Our target was a DUF4242 domain-containing protein from an unclassified Mesorhizobium, possibly just one domain of it. The binding site combined a helical stretch with neighbouring loops, and the binder was a nanobody. None of these designs was made or tested, and their structures and binding effects were all computed.

Target sequence: MQKYIIERAIPKVGTFEREQLREASRVSNTVLAELGPEIQWVESFVAEDKTFCVYLAKDEEIIQRHAKMSGFPATKITQVKRLFDPTTAHAGA

Starting nanobody: DVQLQESGGGLVQAGGSLRLSCAASGSISLFYEMGWWRQAPGKEREFVARIDKDGTTKLADSVKGRFTISIDSAENTLALQMNRLKPEDTAVYYCFAELFRDYWGQGTQVTVSS

Folding the sequences together gives this model.
Amino acid sequence: MQKYIIERAIPKVGTFEREQLREASRVSNTVLAELGPEIQWVESFVAEDKTFCVYLAKDEEIIQRHAKMSGFPATKITQVKRLFDPTTAHAGA
Amino acid sequence: DVQLQESGGGLVQAGGSLRLSCAASGSISLFYEMGWWRQAPGKEREFVARIDKDGTTKLADSVKGRFTISIDSAENTLALQMNRLKPEDTAVYYCFAELFRDYWGQGTQVTVSS
């Protein structure tokens, strides 16, 4: 499975309350259950007018299917190639 | 998932009035915006009216002064009051709501006879 970051332009999503985010989560989870194990939602970061959603998926195509079925926008889909953090400065990291 | 259900459609004489309602299976306070669209046979779906969370409304020019959109918080419904109906108002009317995506009802038929 590959890691992807999906940007979703959702006007004023940064103002969504717990109840609104709960509804969005329910819709996503229903679609994920239908699509099966080749796609997994890890977490989402909510900014003012967009989200950054972290997914594990077989490919970009199943991410686009999830977006079509759920109605969530998929403004930009970026495959994560590798990760680095402050510990990467050390040998053997 | 929230579902939208329209009611109140039917047959009415020109010059008459009709009130459409849209019920939501969850709280309508979830939505940033709600409204009504309509589609006449052989035509594109067109905007009728909308109301946002603050109560600000907008109506299409073709229905201004005749139609009123409102929210009934106690009944958890969106309403469209349609007065001085014309044969040109004949269409299927769809309830619409917006959050992270668009939600649509199944539609209710309004037929205005001469």
């Amino acid at each position: 499975m590959q890691k992807y970051i999906i940007e979703r332009a959702i006007p004023k999503v940064g103002t969504f309350e717990r109840e609104q985010l709960r509804e969005a989560s329910r819709v996503s989870n229903t679609v994920l259950a239908e699509l099966g194990p080749e796609i997994q939602w890890v977490e989402s970061f909510v900014a003012e007018d967009k989200t950054f959603c972290v997914y594990l998926a077989k490919d970009e195509e199943i991410i686009q299917r999830h977006a079509k079925m759920s109605g969530f926008p998929a403004t930009k889909i970026t495959q994560v190639k590798r990760l680095f953090d402050p510990t990467t400065a050390h040998a053997g990291a | 998932d929230v579902q939208l259900q329209e009611s109140g459609g039917g047959l009415v004489q020109a010059g008459g009035s009709l009130r459409l309602s849209c019920a939501a299976s969850g709280s309508i306070s979830l939505f940033y915006e709600m409204g009504w669209w309509r589609q006449a046979p052989g035509k594109e779906r067109e905007f009728v009216a909308r109301i946002d969370k603050d109560g600000t409304t907008k109506l299409a020019d073709s229905v201004k002064g005749r139609f009123t959109i409102s929210i009934d918080s106690a009944e958890n419904t969106l309403a469209l009051q349609m007065n001085r109906l014309k044969p040109e108002d004949t269409a299927v009317y769809y309830c619409f709501a917006e959050l992270f995506r668009d939600y649509w009802g199944q539609g209710t038929q309004v037929t205005v006879s001469s």

Numbering runs sequentially along each chain, without an antibody scheme. The target offered helical E19, Q20, E23, A24, V27 and S70, plus loop residues I10, P11, K12, F16 and G71 to P73. The nanobody met them with its N-terminal D1 and V2, with L30 in CDR1, and with L99, F100, R101 and Y103 in CDR3. Each candidate was built from, and compared with, the best design so far, the incumbent. Substitutions always refer to the nanobody.

## Candidate 1: Y32L and K53D

Y32L in CDR1 with K53D in CDR2 scored above the starting design and became the incumbent. Y32 had only grazed target K12, whereas leucine brushed P11, K12, F16 and Q20. Position 53 lost its faint contact with target Q20. Leucine may have suited the partly nonpolar surface, but neither substitution was tried alone.

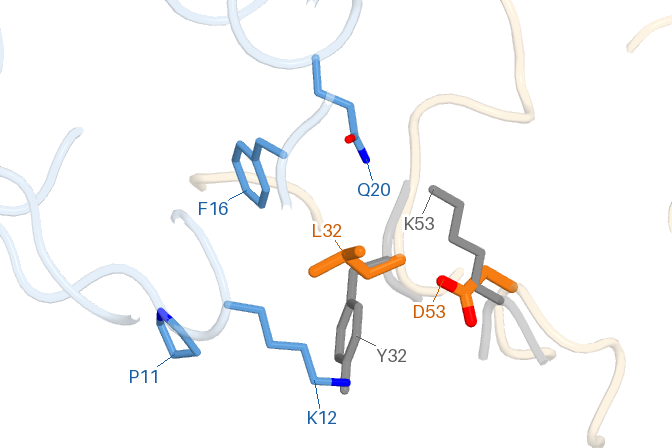
Y32L and K53D with target P11, K12, F16 and Q20; in close-ups, old side chains are gray, new ones orange and target residues blue. These views use one predicted model apiece and draw its polar contacts as dashes; the text follows the consensus of the predictions, so the two can differ.

## Candidate 2: L32F and F100V

L32F with F100V was strongly disfavored by the calculation. No reliable binding pose emerged. F100 had rested against target I10, E23, A24, V27 and F72, a largely hydrophobic patch that valine was probably too small to cover, although the bulkier residue at 32 could also have mattered.

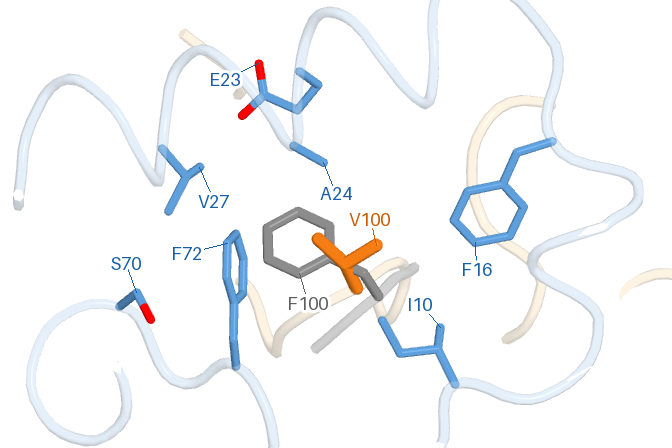
F100V with target I10, F16, A24, V27 and F72.

## Candidate 3: F100I

F100I alone scored far below the incumbent, again without a dependable pose. Isoleucine kept the position hydrophobic, so the size or flat shape of the ring seemed to matter too.

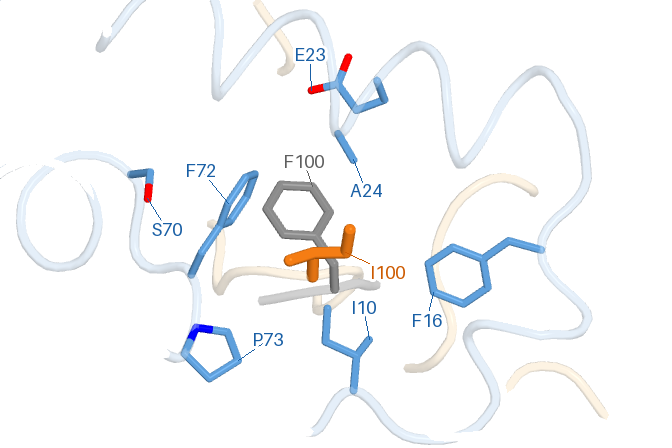
F100I with target I10, F16, A24 and F72.

## Candidate 4: M34V

M34V, in CDR1, gave a poorer predicted binder. Neither side chain touched the target consistently, yet the nanobody's D1 lost its packing against target V27. The effect was presumably indirect, perhaps through altered support for the loops.

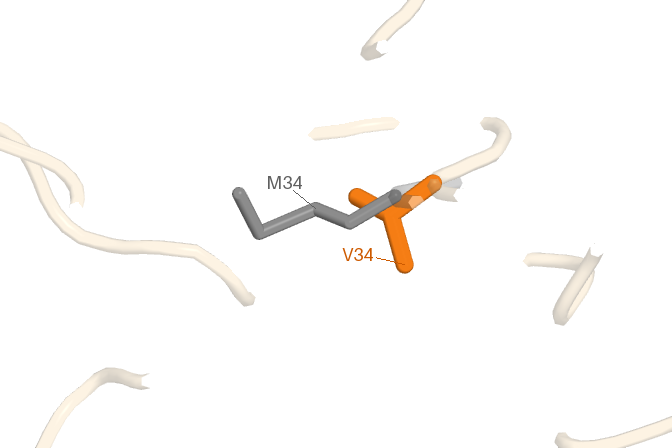
M34V, with no target residue close enough to draw.

## Candidate 5: L99H and R101I

Together, L99H and R101I were expected to reduce affinity sharply. L99 had lain against target F16 and Q20, while R101 had packed against V27 and G71 and hydrogen-bonded to the S70 backbone. Histidine added polarity, and isoleucine's side chain could not donate that bond. With the pose uncertain, their effects could not be separated.

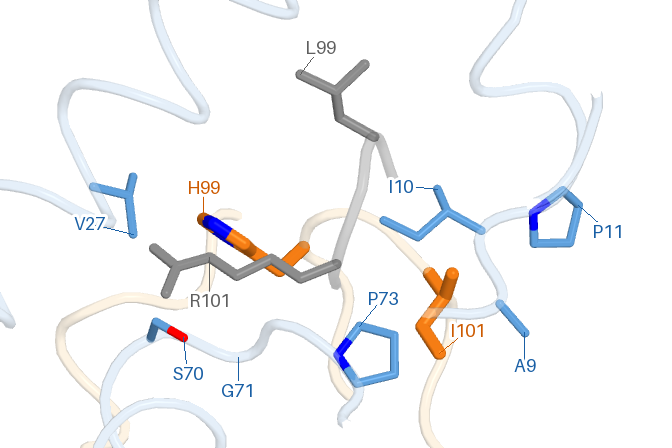
R101I and L99H with target I10, V27, S70 and G71.

## Candidate 6: F100Y and R101N

The calculation heavily disfavored F100Y with R101N and could not place the nanobody reliably. Tyrosine brought a hydroxyl to the hydrophobic patch, and asparagine lacked arginine's reach toward target S70. Either could have been responsible.

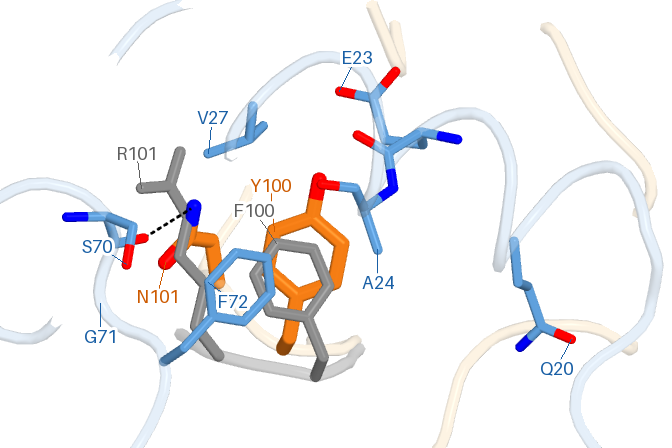
F100Y and R101N with target A24, V27, S70 and F72.

## Candidate 7: L30R and Y103K

L30R with Y103K made a much poorer predicted binder, with no trustworthy pose. L30 had packed against target E19 and Q20, its backbone hydrogen-bonding to Q20, and Y103 had hydrogen-bonded to E23. Positive charges might look attractive beside two glutamates, but this pair apparently could not replace those contacts.

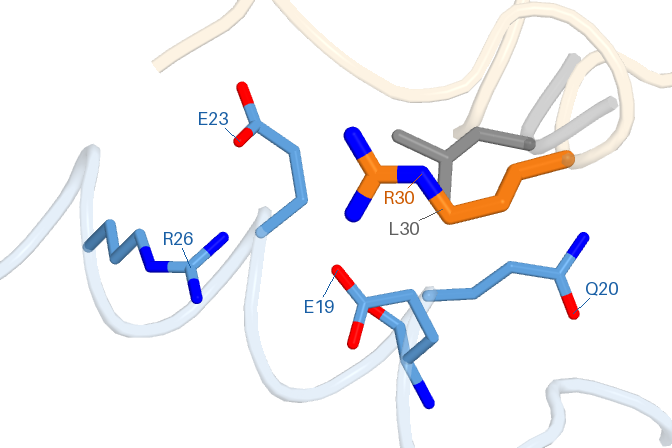
L30R, laid onto the earlier design's pose, with target E19, Q20, E23 and R26.

## Candidate 8: L32F and F100I

Combining L32F with F100I scored far below the incumbent and left the pose unresolved. F100I had already done that alone, so we learned only that a ring at 32 did not compensate for removing the one at 100.

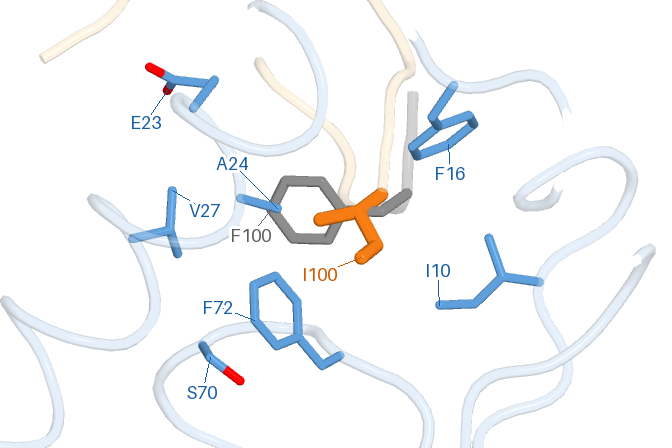
F100I with target I10, F16, A24, V27 and F72.

## Candidate 9: F100V

F100V by itself was strongly disfavored, and no convincing pose was found. Shrinking the side chain that spanned target I10, V27 and F72 was therefore enough to account for candidate 2.

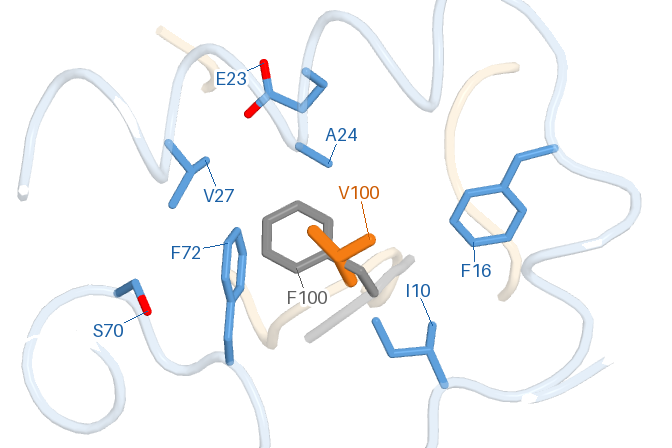
F100V with target I10, A24, V27 and F72.

## Candidate 10: R101S

R101S was expected to reduce affinity greatly, and it too lacked a reliable pose. Serine can donate a hydrogen bond, but was probably too short both to cover target V27 and G71 and to reach the S70 backbone.

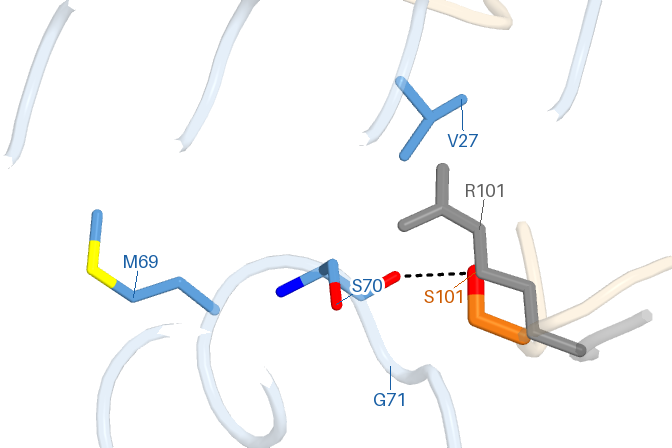
R101S with target V27, M69, S70 and G71.

## Candidate 11: D102E

D102E, in CDR3, was favored by the calculation and became the incumbent. It kept the negative charge and added one methylene. Neither residue made a lasting contact with the target, so the contacts did not explain the gain.

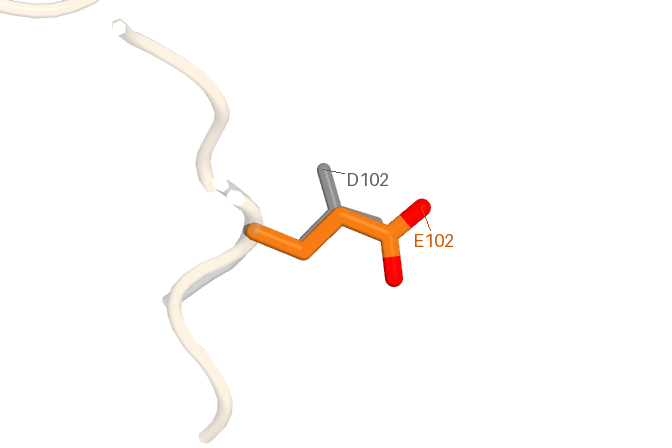
D102E, with no target residue near enough to show.

## Candidate 12: L30I

L30I was expected to enhance affinity and was carried forward. Isoleucine kept the packing against target E19 and Q20 and the backbone hydrogen bond to Q20, and also reached E23. Branching closer to the backbone may have fitted this face of the helix better.

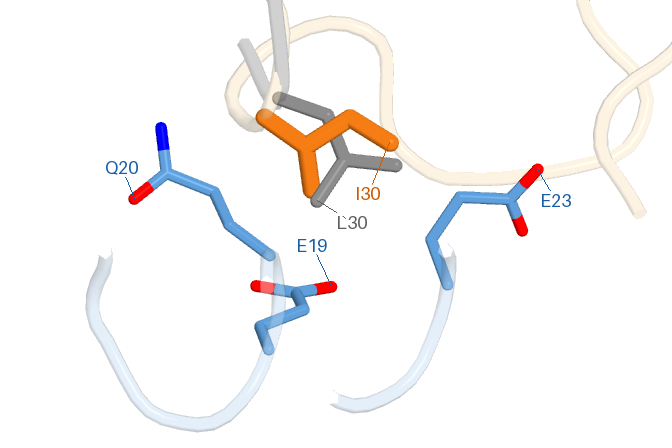
L30I with target E19, Q20 and E23.

## Candidate 13: L32N and F100Y

L32N with F100Y scored far below the incumbent. L32, by now settled against target K12 and F16, gave up that packing for asparagine's hydrogen bond to Q20. Tyrosine kept the phenylalanine's contacts, added G71 and hydrogen-bonded to the S70 backbone. Meanwhile, the nanobody's D1 lost target V27, and V2 lost its packing and backbone bond with E23. The new hydrogen bonds apparently did not offset these losses, though neither substitution could be singled out.

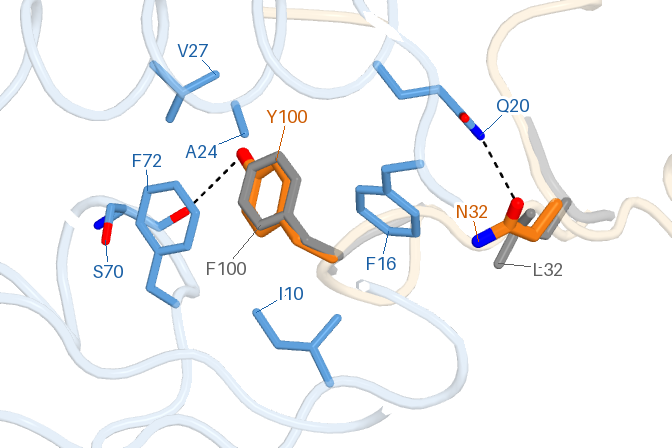
F100Y and L32N with target F16, Q20, V27, S70 and F72.

## Candidate 14: L99R

L99R produced a far poorer predicted binder that could not be confidently positioned. Leucine had nestled against target F16, Q20 and E23. Although E23 offered an opposite charge, arginine was probably too long and polar for the space beside F16.

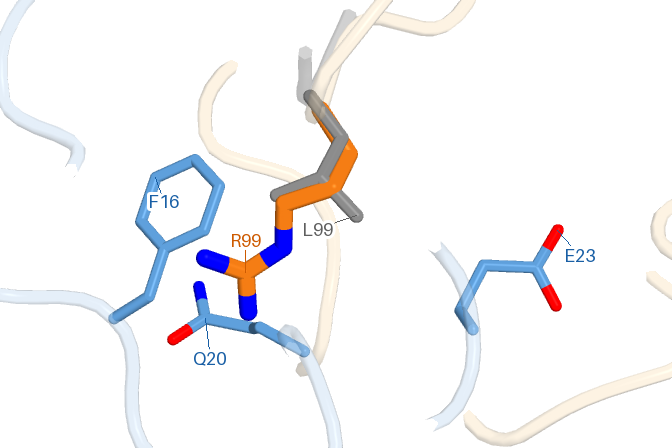
L99R, laid onto the earlier design's pose, with target F16, Q20 and E23.

## Candidate 15: F100I

F100I, now on the updated incumbent, scored below it, though less severely than before. This time a pose held. Isoleucine kept target I10 and F72 and gained F16, but lost A24 and V27, while the neighbouring R101 lost its bond to the S70 backbone. The ring seemed to bridge loops and helix in a way isoleucine could not.

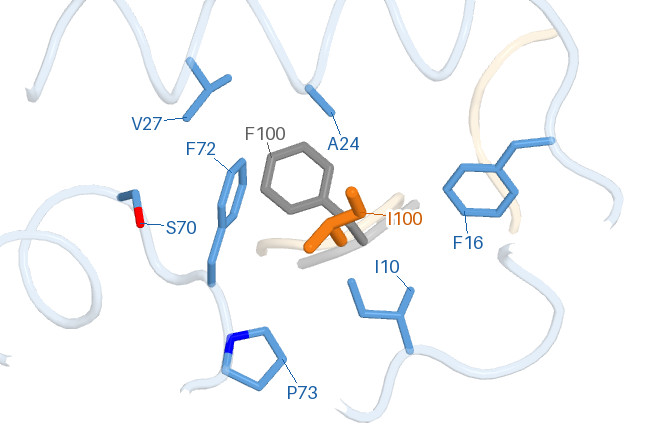
F100I with target I10, F16, A24, V27, S70 and F72.

## Candidate 16: L32E

L32E was strongly disfavored by the calculation. Leucine had packed against target K12 and F16. Glutamate kept F16, formed a salt bridge with K12 and hydrogen-bonded to Q20. Those contacts looked appealing, but the cost of stripping water from a charge beside F16 may have outweighed them.

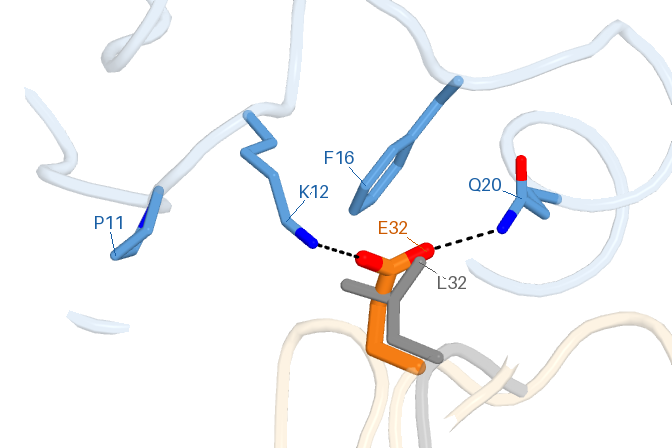
L32E with target P11, K12, F16 and Q20.

## The design and its site

The best design was candidate 12, carrying L30I, Y32L, K53D and D102E. It scored far above the start, with a moderately confident predicted interface.

Final nanobody: DVQLQESGGGLVQAGGSLRLSCAASGSISIFLEMGWWRQAPGKEREFVARIDDDGTTKLADSVKGRFTISIDSAENTLALQMNRLKPEDTAVYYCFAELFREYWGQGTQVTVSS

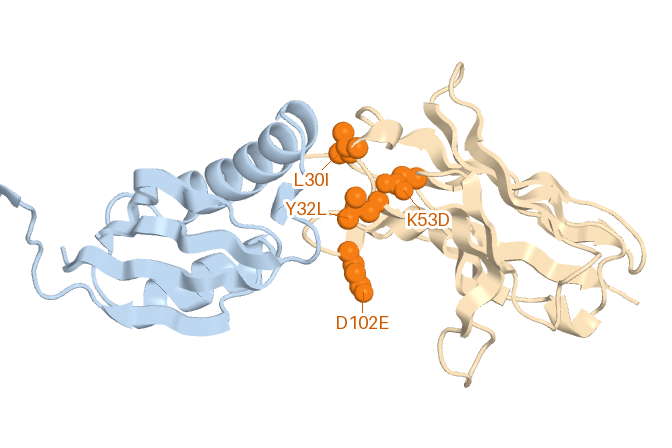
The whole final complex, with the target pale blue, the nanobody pale orange and side chains that differ from the start as orange spheres.

The predictions favored a hydrophobic CDR3 centre: phenylalanine at 100 across target I10, A24, V27 and F72, and leucine at 99 beside F16. At 101, they favored arginine's long reach over target V27 to the S70 backbone. In CDR1, they favored aliphatic side chains, with isoleucine at 30 along the target helix and leucine at 32 against K12 and F16. The nanobody's Y103 and V2 backbone supplied hydrogen bonds to target E23. Away from the contacts, glutamate was preferred at 102 and methionine at 34.

The changes to avoid, on these predictions, were shrinking F100 or R101, and trading nonpolar packing at 32 or 99 for charge, even with an opposite charge waiting nearby on the target.